A tryptophan on one helix of this Burkholderiales recombinase sits where a strand and a helix of a 66-residue minibinder meet the target. The binder's strand pairs with a target strand on either side, while its two helices cover the tryptophan and the largely nonpolar surface nearby.

The target, possibly one domain of the full protein: MSALYREFILNGPSVWAAIGALVRDNAKALIENGTPLRVIVTTSERKRNSEQNAYYWAVVLKSISEQVWVAGKKFGPDVWHEHFARKFGVCEDVTLPNGDVIIRRKSTSDMGVKEFSEYTTQVEADAATEYGVCFPASRGLVQ

The starting binder: SHRYKIIMTRDPDASKYSIREKRRNHRILSRTLYAYMVMLGASEKEIRDTLNIWREAHELNLAKAQ

The two are predicted to dock like this:
């Protein structure tokens, strides 16, 4: 049940066939598993260090998901990602072509290197203080 | 210049949405997709086909919420 994550750059009408195919191929299964598709429309800056992304998911969220009990249950990394993105994410206004404005959290995938580093630090600090999470890479036990 | 993108991922909090909220979200998504499809020059057929796929997914989502 790992993350389904796809980005579609809106650069021409051919993108809609690809989007439709993803929905057609996945929607029923995701609905049956209780995690239907979520759609986010945003603007993007495309730069992030792949090492930062791997650390956030494989170390930070994984550690939290394995150590924290909430109301007698453990939750997966995707749940913790959504929680922290809501708590520490940057909000942005999205202006639709018809002039309507919607407000949403800026995707962590849209953060630059510095923004993501600051965000990840906030997540680690919060998890340590609020939930008592221990992070192996941040304790000075690794050379 | 700005680039717009669509991100598709799983929604782990979907069980928290009421039927009314799910319907409202679908209306907003449909209008948003329509606007972007028109902006990018999609044909009437492409627009209908895409929105129909989303409507079918929405109807499954409502049925599951029962």
């Amino acid at each position: 049940m790992s993350a389904l994550y796809r980005e579609f750059i809106l650069n021409g009408p051919s993108v809609w066939a690809a989007i439709g195919a993803l929905v057609r191929d996945n929607a029923k299964a995701l609905i049956e598993n209780g995690t239907p598709l979520r759609v986010i429309v945003t603007t993007s800056e495309r730069k992030r260090n792949s090492e930062q992304n791997a650390y956030y998911w494989a170390v930070v969220l994984k550690s939290i998901s394995e150590q924290v009990w909430v109301a007698g249950k453990k939750f997966g990394p995707d749940v913790w990602h959504e929680h922290f993105a809501r708590k520490f994410g940057v909000c942005e206004d999205v202006t639709l072509p018809n002039g309507d404005v919607i407000i949403r959290r800026k995707s962590t995938s849209d953060m630059g290197v510095k923004e993501f580093s600051e965000y990840t630090t906030q997540v680690e600090a919060d998890a340590a203080t609020e939930y008592g999470v221990c992070f192996p890479a941040s304790r000075g036990l690794v050379q | 210049s700005h680039r717009y993108k669509i991100i598709m991922t799983r929604d782990p909090d979907a069980s928290k949405y009421s039927i009314r909220e799910k319907r409202r979200n679908h209306r907003i998504l449909s209008r948003t997709l329509y606007a972007y499809m028109v902006m990018l020059g999609a044909s009437e057929k492409e627009i209908r086909d895409t929105l129909n796929i989303w409507r079918e997914a929405h109807e499954l989502n409502l049925a599951k919420a029962q």

Every structure and outcome here is computed by a model, with nothing measured at the bench. Each candidate adds mutations to the reference, the best binder so far.

What does I53Y do on the binder's second helix, where isoleucine rests against target G20, V23 and R24?

Prediction: The candidate ranks far worse, and the model cannot place it reliably. A tyrosine ring may be too large for this close approach between helices.

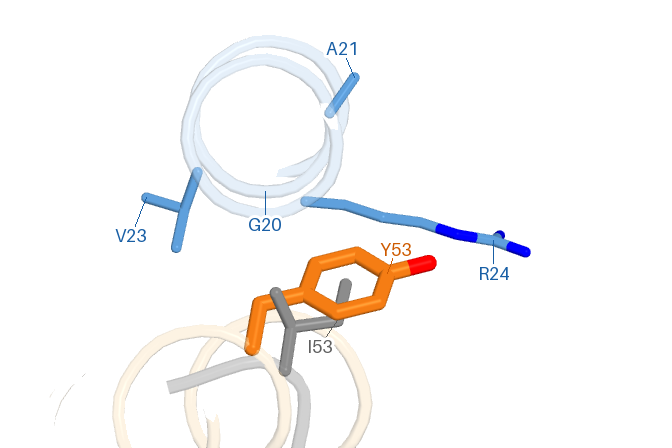
I53Y, with the old side chain in gray, the new one in orange and target G20, A21, V23 and R24 in blue. Throughout, dashed lines are the polar contacts of just the one model drawn; the description keeps to bonds found in a majority of the models.

How does R10M/A57G fare? Binder R10 hydrogen-bonds to the backbone of target M1 and lies against L30 and T35, while binder A57 grazes target V23, A27 and I31.

Prediction: The pair is expected to hurt badly, leaving no trustworthy pose. Methionine gives up arginine's hydrogen bond and glycine tends to loosen helices, so either could be responsible.

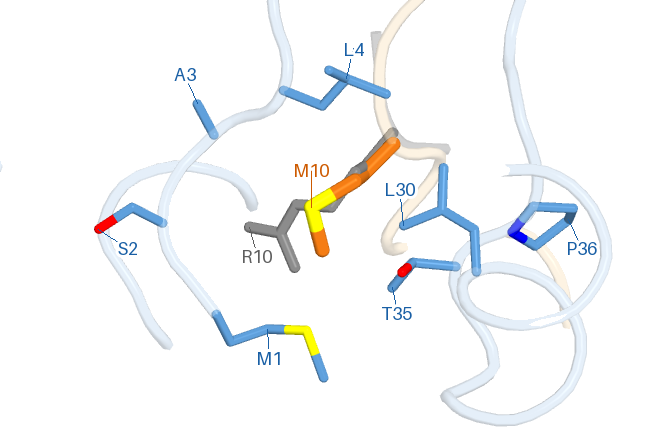
R10M overlaid on the reference pose, near target M1, L30 and T35.

What about I7Y/N61M? Binder I7 touches target Y5 and pairs with the I40 backbone, and binder N61 sits against target I31 and P36.

Prediction: This candidate ranks worse. Its placement is uncertain, so the contacts cannot say which mutation matters.

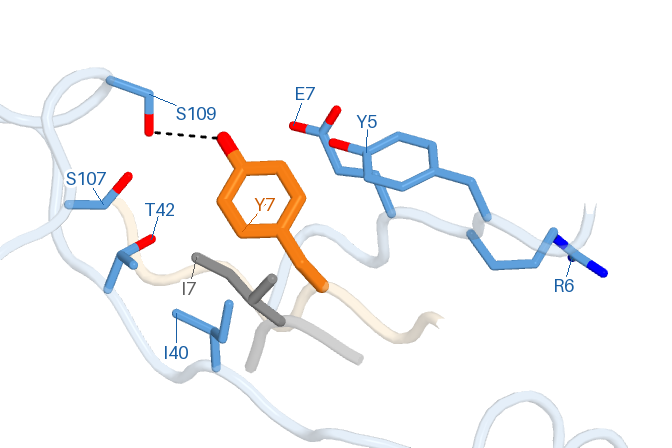
I7Y beside target Y5, E7, I40 and T42.

What follows from A42L, at a binder loop residue that only brushes target P13 and W16?

Prediction: The ranking is about the same, and the reference stays. Leucine makes fuller contact with both, but the pose shifts, and binder R10 gains a hydrogen bond to target S2 while binder K5 leaves target S44. These changes may cancel.

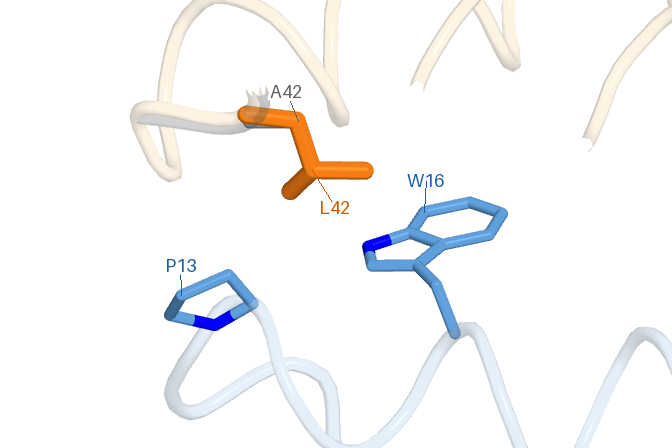
A42L near target P13 and W16, with the old binder overlaid on the new pose.

Where does K5Q/M37I land? Binder K5 forms a salt bridge with target E7, pairs with the T42 backbone and touches I9 and S44. Binder M37 leans on the target's tryptophan, W16.

Prediction: It ranks far worse, with no dependable pose. Losing the charge could contribute, as could putting a stiff, beta-branched side chain in the helix beside the tryptophan.

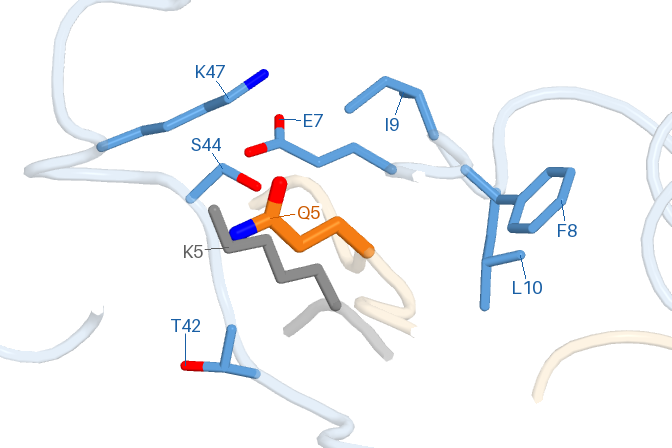
K5Q among target E7, I9, T42 and S44.

How does Y36L compare, given that this tyrosine on the binder's first helix contacts target L10, W16 and V41?

Prediction: Y36L ranks better and becomes the reference. The pose shifts, with leucine still against target L10 and W16. A smaller side chain without a hydroxyl may let the helix settle more comfortably on this nonpolar patch.

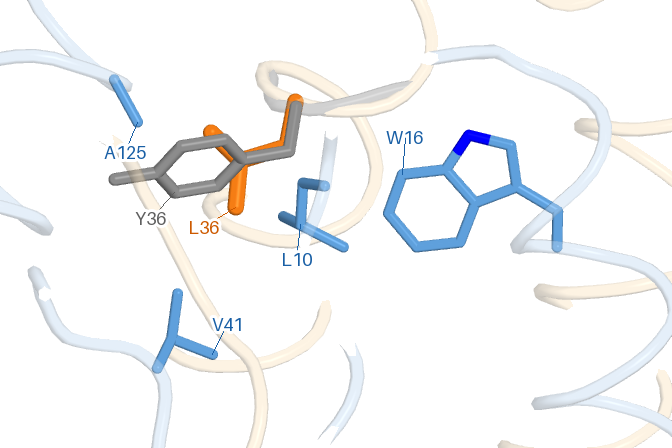
Y36L near target L10, W16 and V41, with the old binder overlaid on the new pose.

What happens with E46F, where the binder's glutamate just reaches target P13?

Prediction: A much weaker binder is expected. The ring meets target W16 and A17, but binder I53 loses target G20. The added bulk may disturb how the second helix sits.

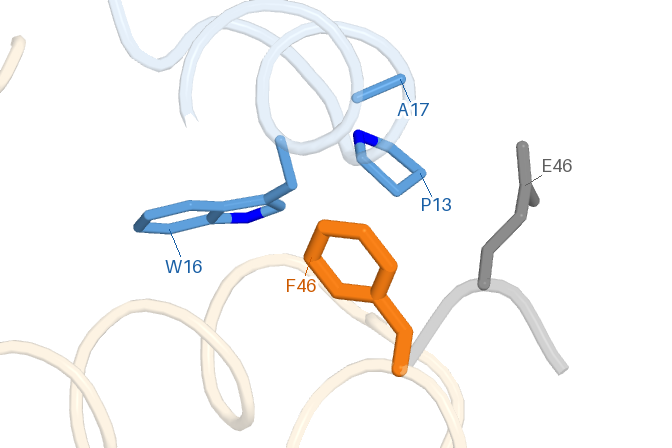
E46F beside target P13, W16 and A17.

And W54F, which replaces a binder tryptophan lying against target V23 and V39?

Prediction: The mutation is expected to help, and it joins Y36L in the reference. Phenylalanine keeps both contacts and adds target I19, suggesting that a compact, wholly nonpolar ring fits better among these aliphatic side chains.

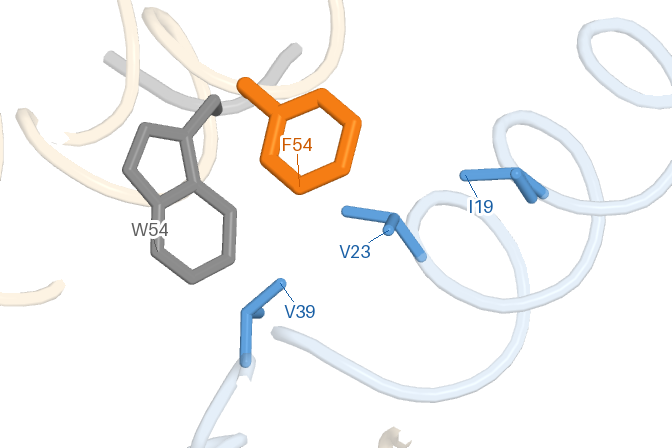
W54F with target I19, V23 and V39.

What does I6K do to the binder's strand? The isoleucine pairs with the backbone of target F8 and nestles against L10 and W16.

Prediction: It ranks far worse, and no reliable complex emerges. The likely cost is burying a charge among hydrophobic residues.

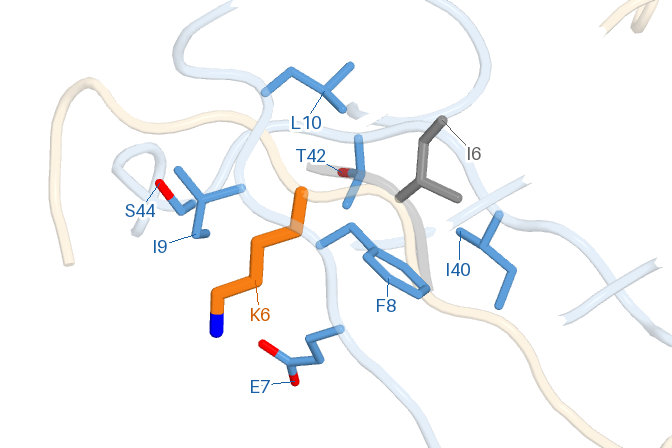
I6K overlaid on the reference pose, near target F8, L10 and I40.

How about I6V, which changes the same isoleucine beside target L10 and W16?

Prediction: Little changes in rank, so isoleucine stays. Valine keeps the backbone bond to target F8 and the contact with L10, trading W16 for I19. A slightly smaller hydrophobic side chain that suits a strand appears to be tolerated.

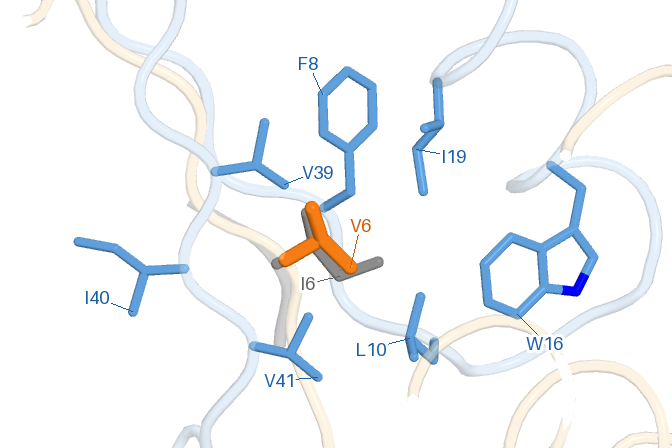
I6V among target F8, L10, W16 and I19.

What comes of M8W? This binder methionine pairs with the backbone of target R6 and reaches I19, L22 and V23.

Prediction: The candidate ranks far worse. Tryptophan keeps those contacts and adds target F8, L37 and V39, yet binder R10, F54 and N61 lose their interactions with target T35, V39 and P36, respectively. The large ring probably makes room at its neighbors' expense.

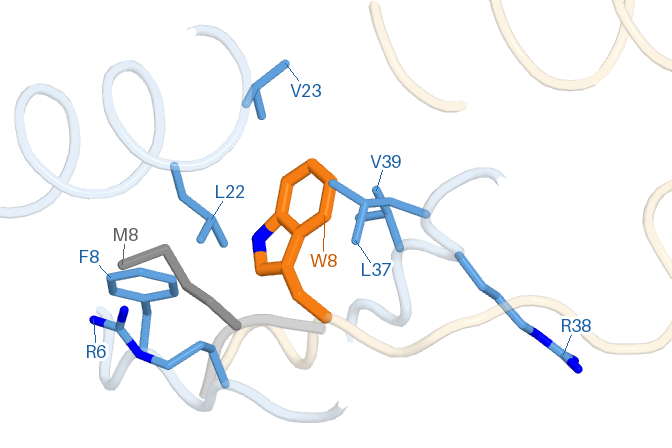
M8W surrounded by target F8, L22, V23, L37 and V39.

How does R3H/I6P rank? Binder R3 touches target I9 and pairs with the S44 backbone, while binder I6 pairs with target F8 and contacts L10 and W16.

Prediction: Far worse, and without a credible pose. Proline lacks the amide hydrogen used in strand pairing, which makes it the likelier culprit, though neither mutation is tested alone.

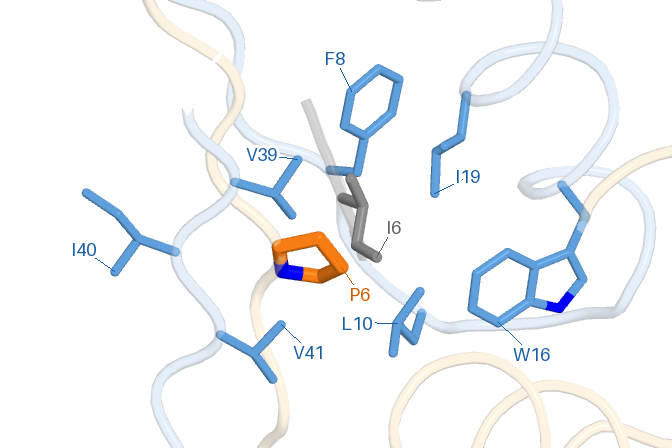
I6P near target F8, L10 and W16.

What is the effect of H2P/L40T? Binder H2 skims target E45, and binder L40 covers target L10, G12 and W16.

Prediction: A stronger binder is expected, and both mutations enter the reference. Proline rests on target T43, while threonine keeps target L10 and G12 and hydrogen-bonds to W16. Elsewhere, binder Y4, K5 and I7 gain contacts as M8 and F54 lose some. The new polar bond or a stiffer N-terminus could help, but the credit cannot be divided.

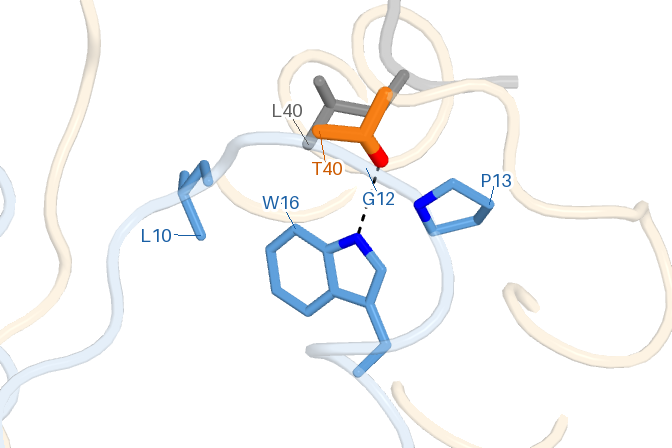
L40T near target L10, G12 and W16, with the old binder overlaid on the new pose.

Where does M39F/T40G fall? Binder M39 contacts target P97, and binder T40 holds that hydrogen bond to target W16 while touching L10 and G12.

Prediction: The pair ranks worse. Phenylalanine finds no consistent partner, glycine only grazes target G12 and P13, and binder R31 loses a salt bridge to target D100. Either mutation may loosen this end of the first helix.

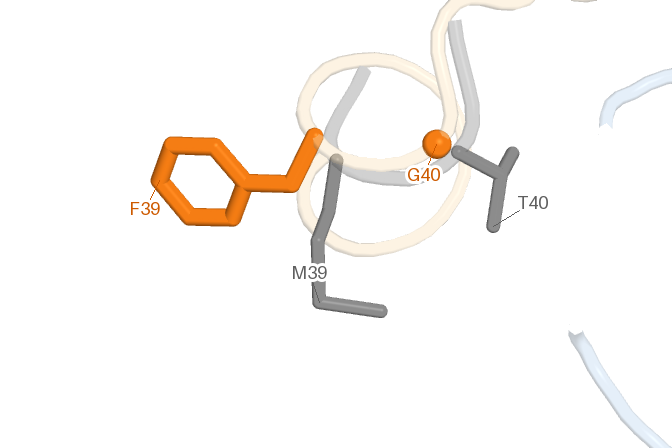
T40G and M39F, with the old binder overlaid on the new pose and no target residue close enough to draw.

What do we get from I7L/A57Q? Binder I7 now touches target Y5, E7 and I40, while binder A57 lies just within reach of target V23, A27 and I31.

Prediction: Together they are expected to hurt. Leucine keeps the backbone pairing with target I40 but trades Y5 for T42, and glutamine presses against target V23, A27 and L37. Leucine's lower strand preference or a polar amide in greasy surroundings could explain it.

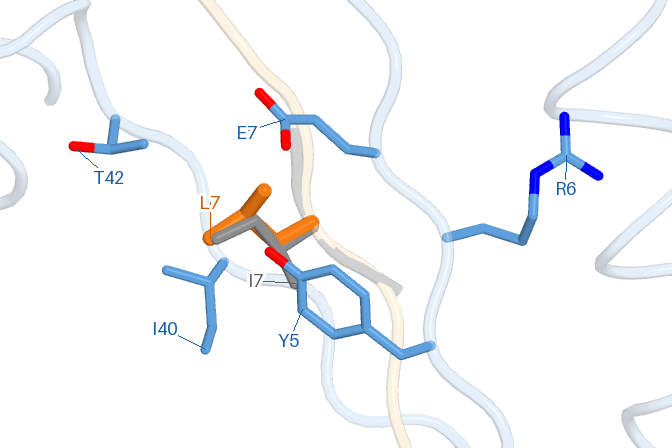
I7L near target Y5, E7, I40 and T42, with the old binder overlaid on the new pose.

How does R3Q fare, at a binder residue that hydrogen-bonds to target S44 backbone to backbone?

Prediction: It roughly ties with the reference and is not kept. Glutamine preserves the bond and touches target I9, while a few contacts slip elsewhere. The backbone may matter more than the side chain here.

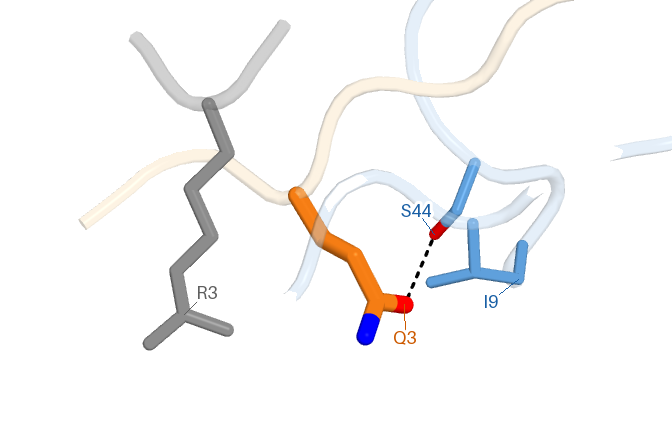
R3Q beside target I9 and S44.

What about K5M, replacing the binder lysine that forms a salt bridge with target E7 and lies along I9, T42 and S44?

Prediction: The rank hardly moves, and lysine stays. Methionine keeps the backbone bond to target T42 and touches E7, T42, T43 and S44. The salt bridge thus seems dispensable, so lost charge alone is unlikely to explain K5Q/M37I.

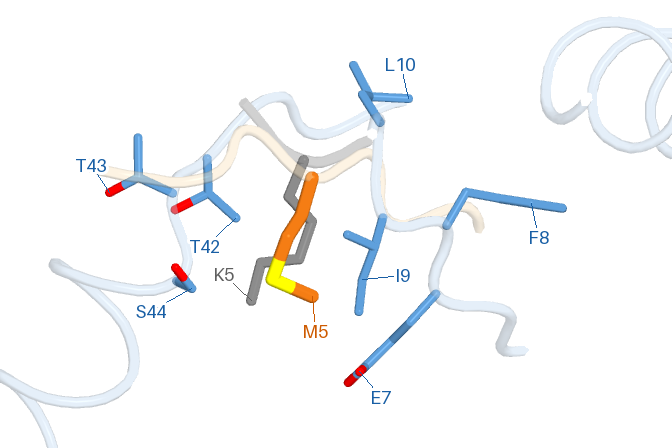
K5M among target E7, T42, T43 and S44.

What does T9E/L60F bring? Binder T9 hydrogen-bonds to the backbones of target L4 and R38, and binder L60 leans on target K28.

Prediction: It comes out about level and is not carried forward. Glutamate gains a salt bridge to target R38 but drops the bond to L4, and phenylalanine spreads across target K28, I31 and E32. Losses elsewhere, including binder D11 against target P36, may offset the gains.

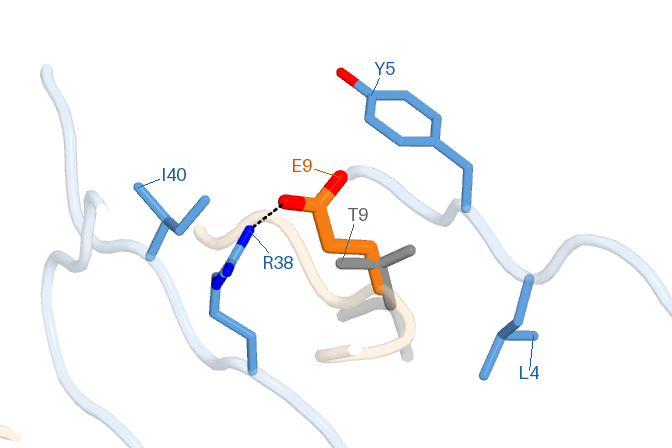
T9E near target L4 and R38, with the old binder overlaid on the new pose.

The best design in the series carries H2P/Y36L/L40T/W54F. It ranks far better than the start, and its interface is predicted with confidence.

Its sequence: SPRYKIIMTRDPDASKYSIREKRRNHRILSRTLYALMVMTGASEKEIRDTLNIFREAHELNLAKAQ

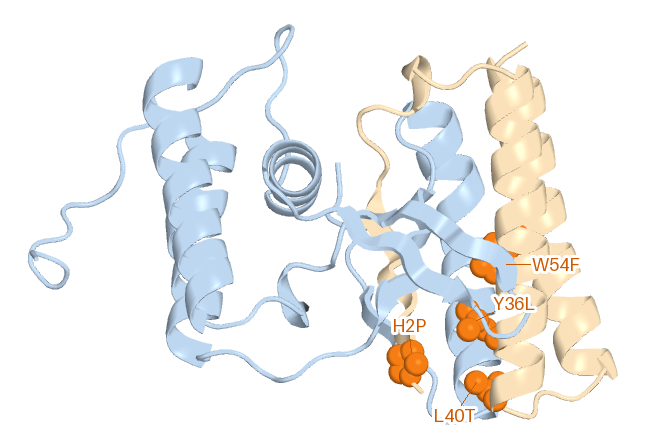
The final complex, with the target in pale blue, the binder in pale orange and the side chains of H2P/Y36L/L40T/W54F as orange spheres.

The predictions favor a binder whose residues 3 to 11 pair through their backbone with target R6, F8 and L10 on one side and the stretch from P36 to S44 on the other. Binder position 6 suits isoleucine or valine, and position 8 does much better with flexible methionine than with tryptophan. Binder positions 3 and 5 can each do without a positive charge.

Around target L10 and W16, the preferred binder has leucine at 36, methionine at 37 and a hydrogen-bonding threonine at 40, though the threonine's gain is seen only alongside proline at 2. Against the target helix bearing V23, it has isoleucine at 53 and phenylalanine at 54.

The changes to avoid in the binder are lysine, and probably proline, at 6, bulky rings at 8, 46 and 53, and possibly glycine in the helices. Across these models, moderately sized side chains that fit tend to outrank larger ones that simply touch more of the target.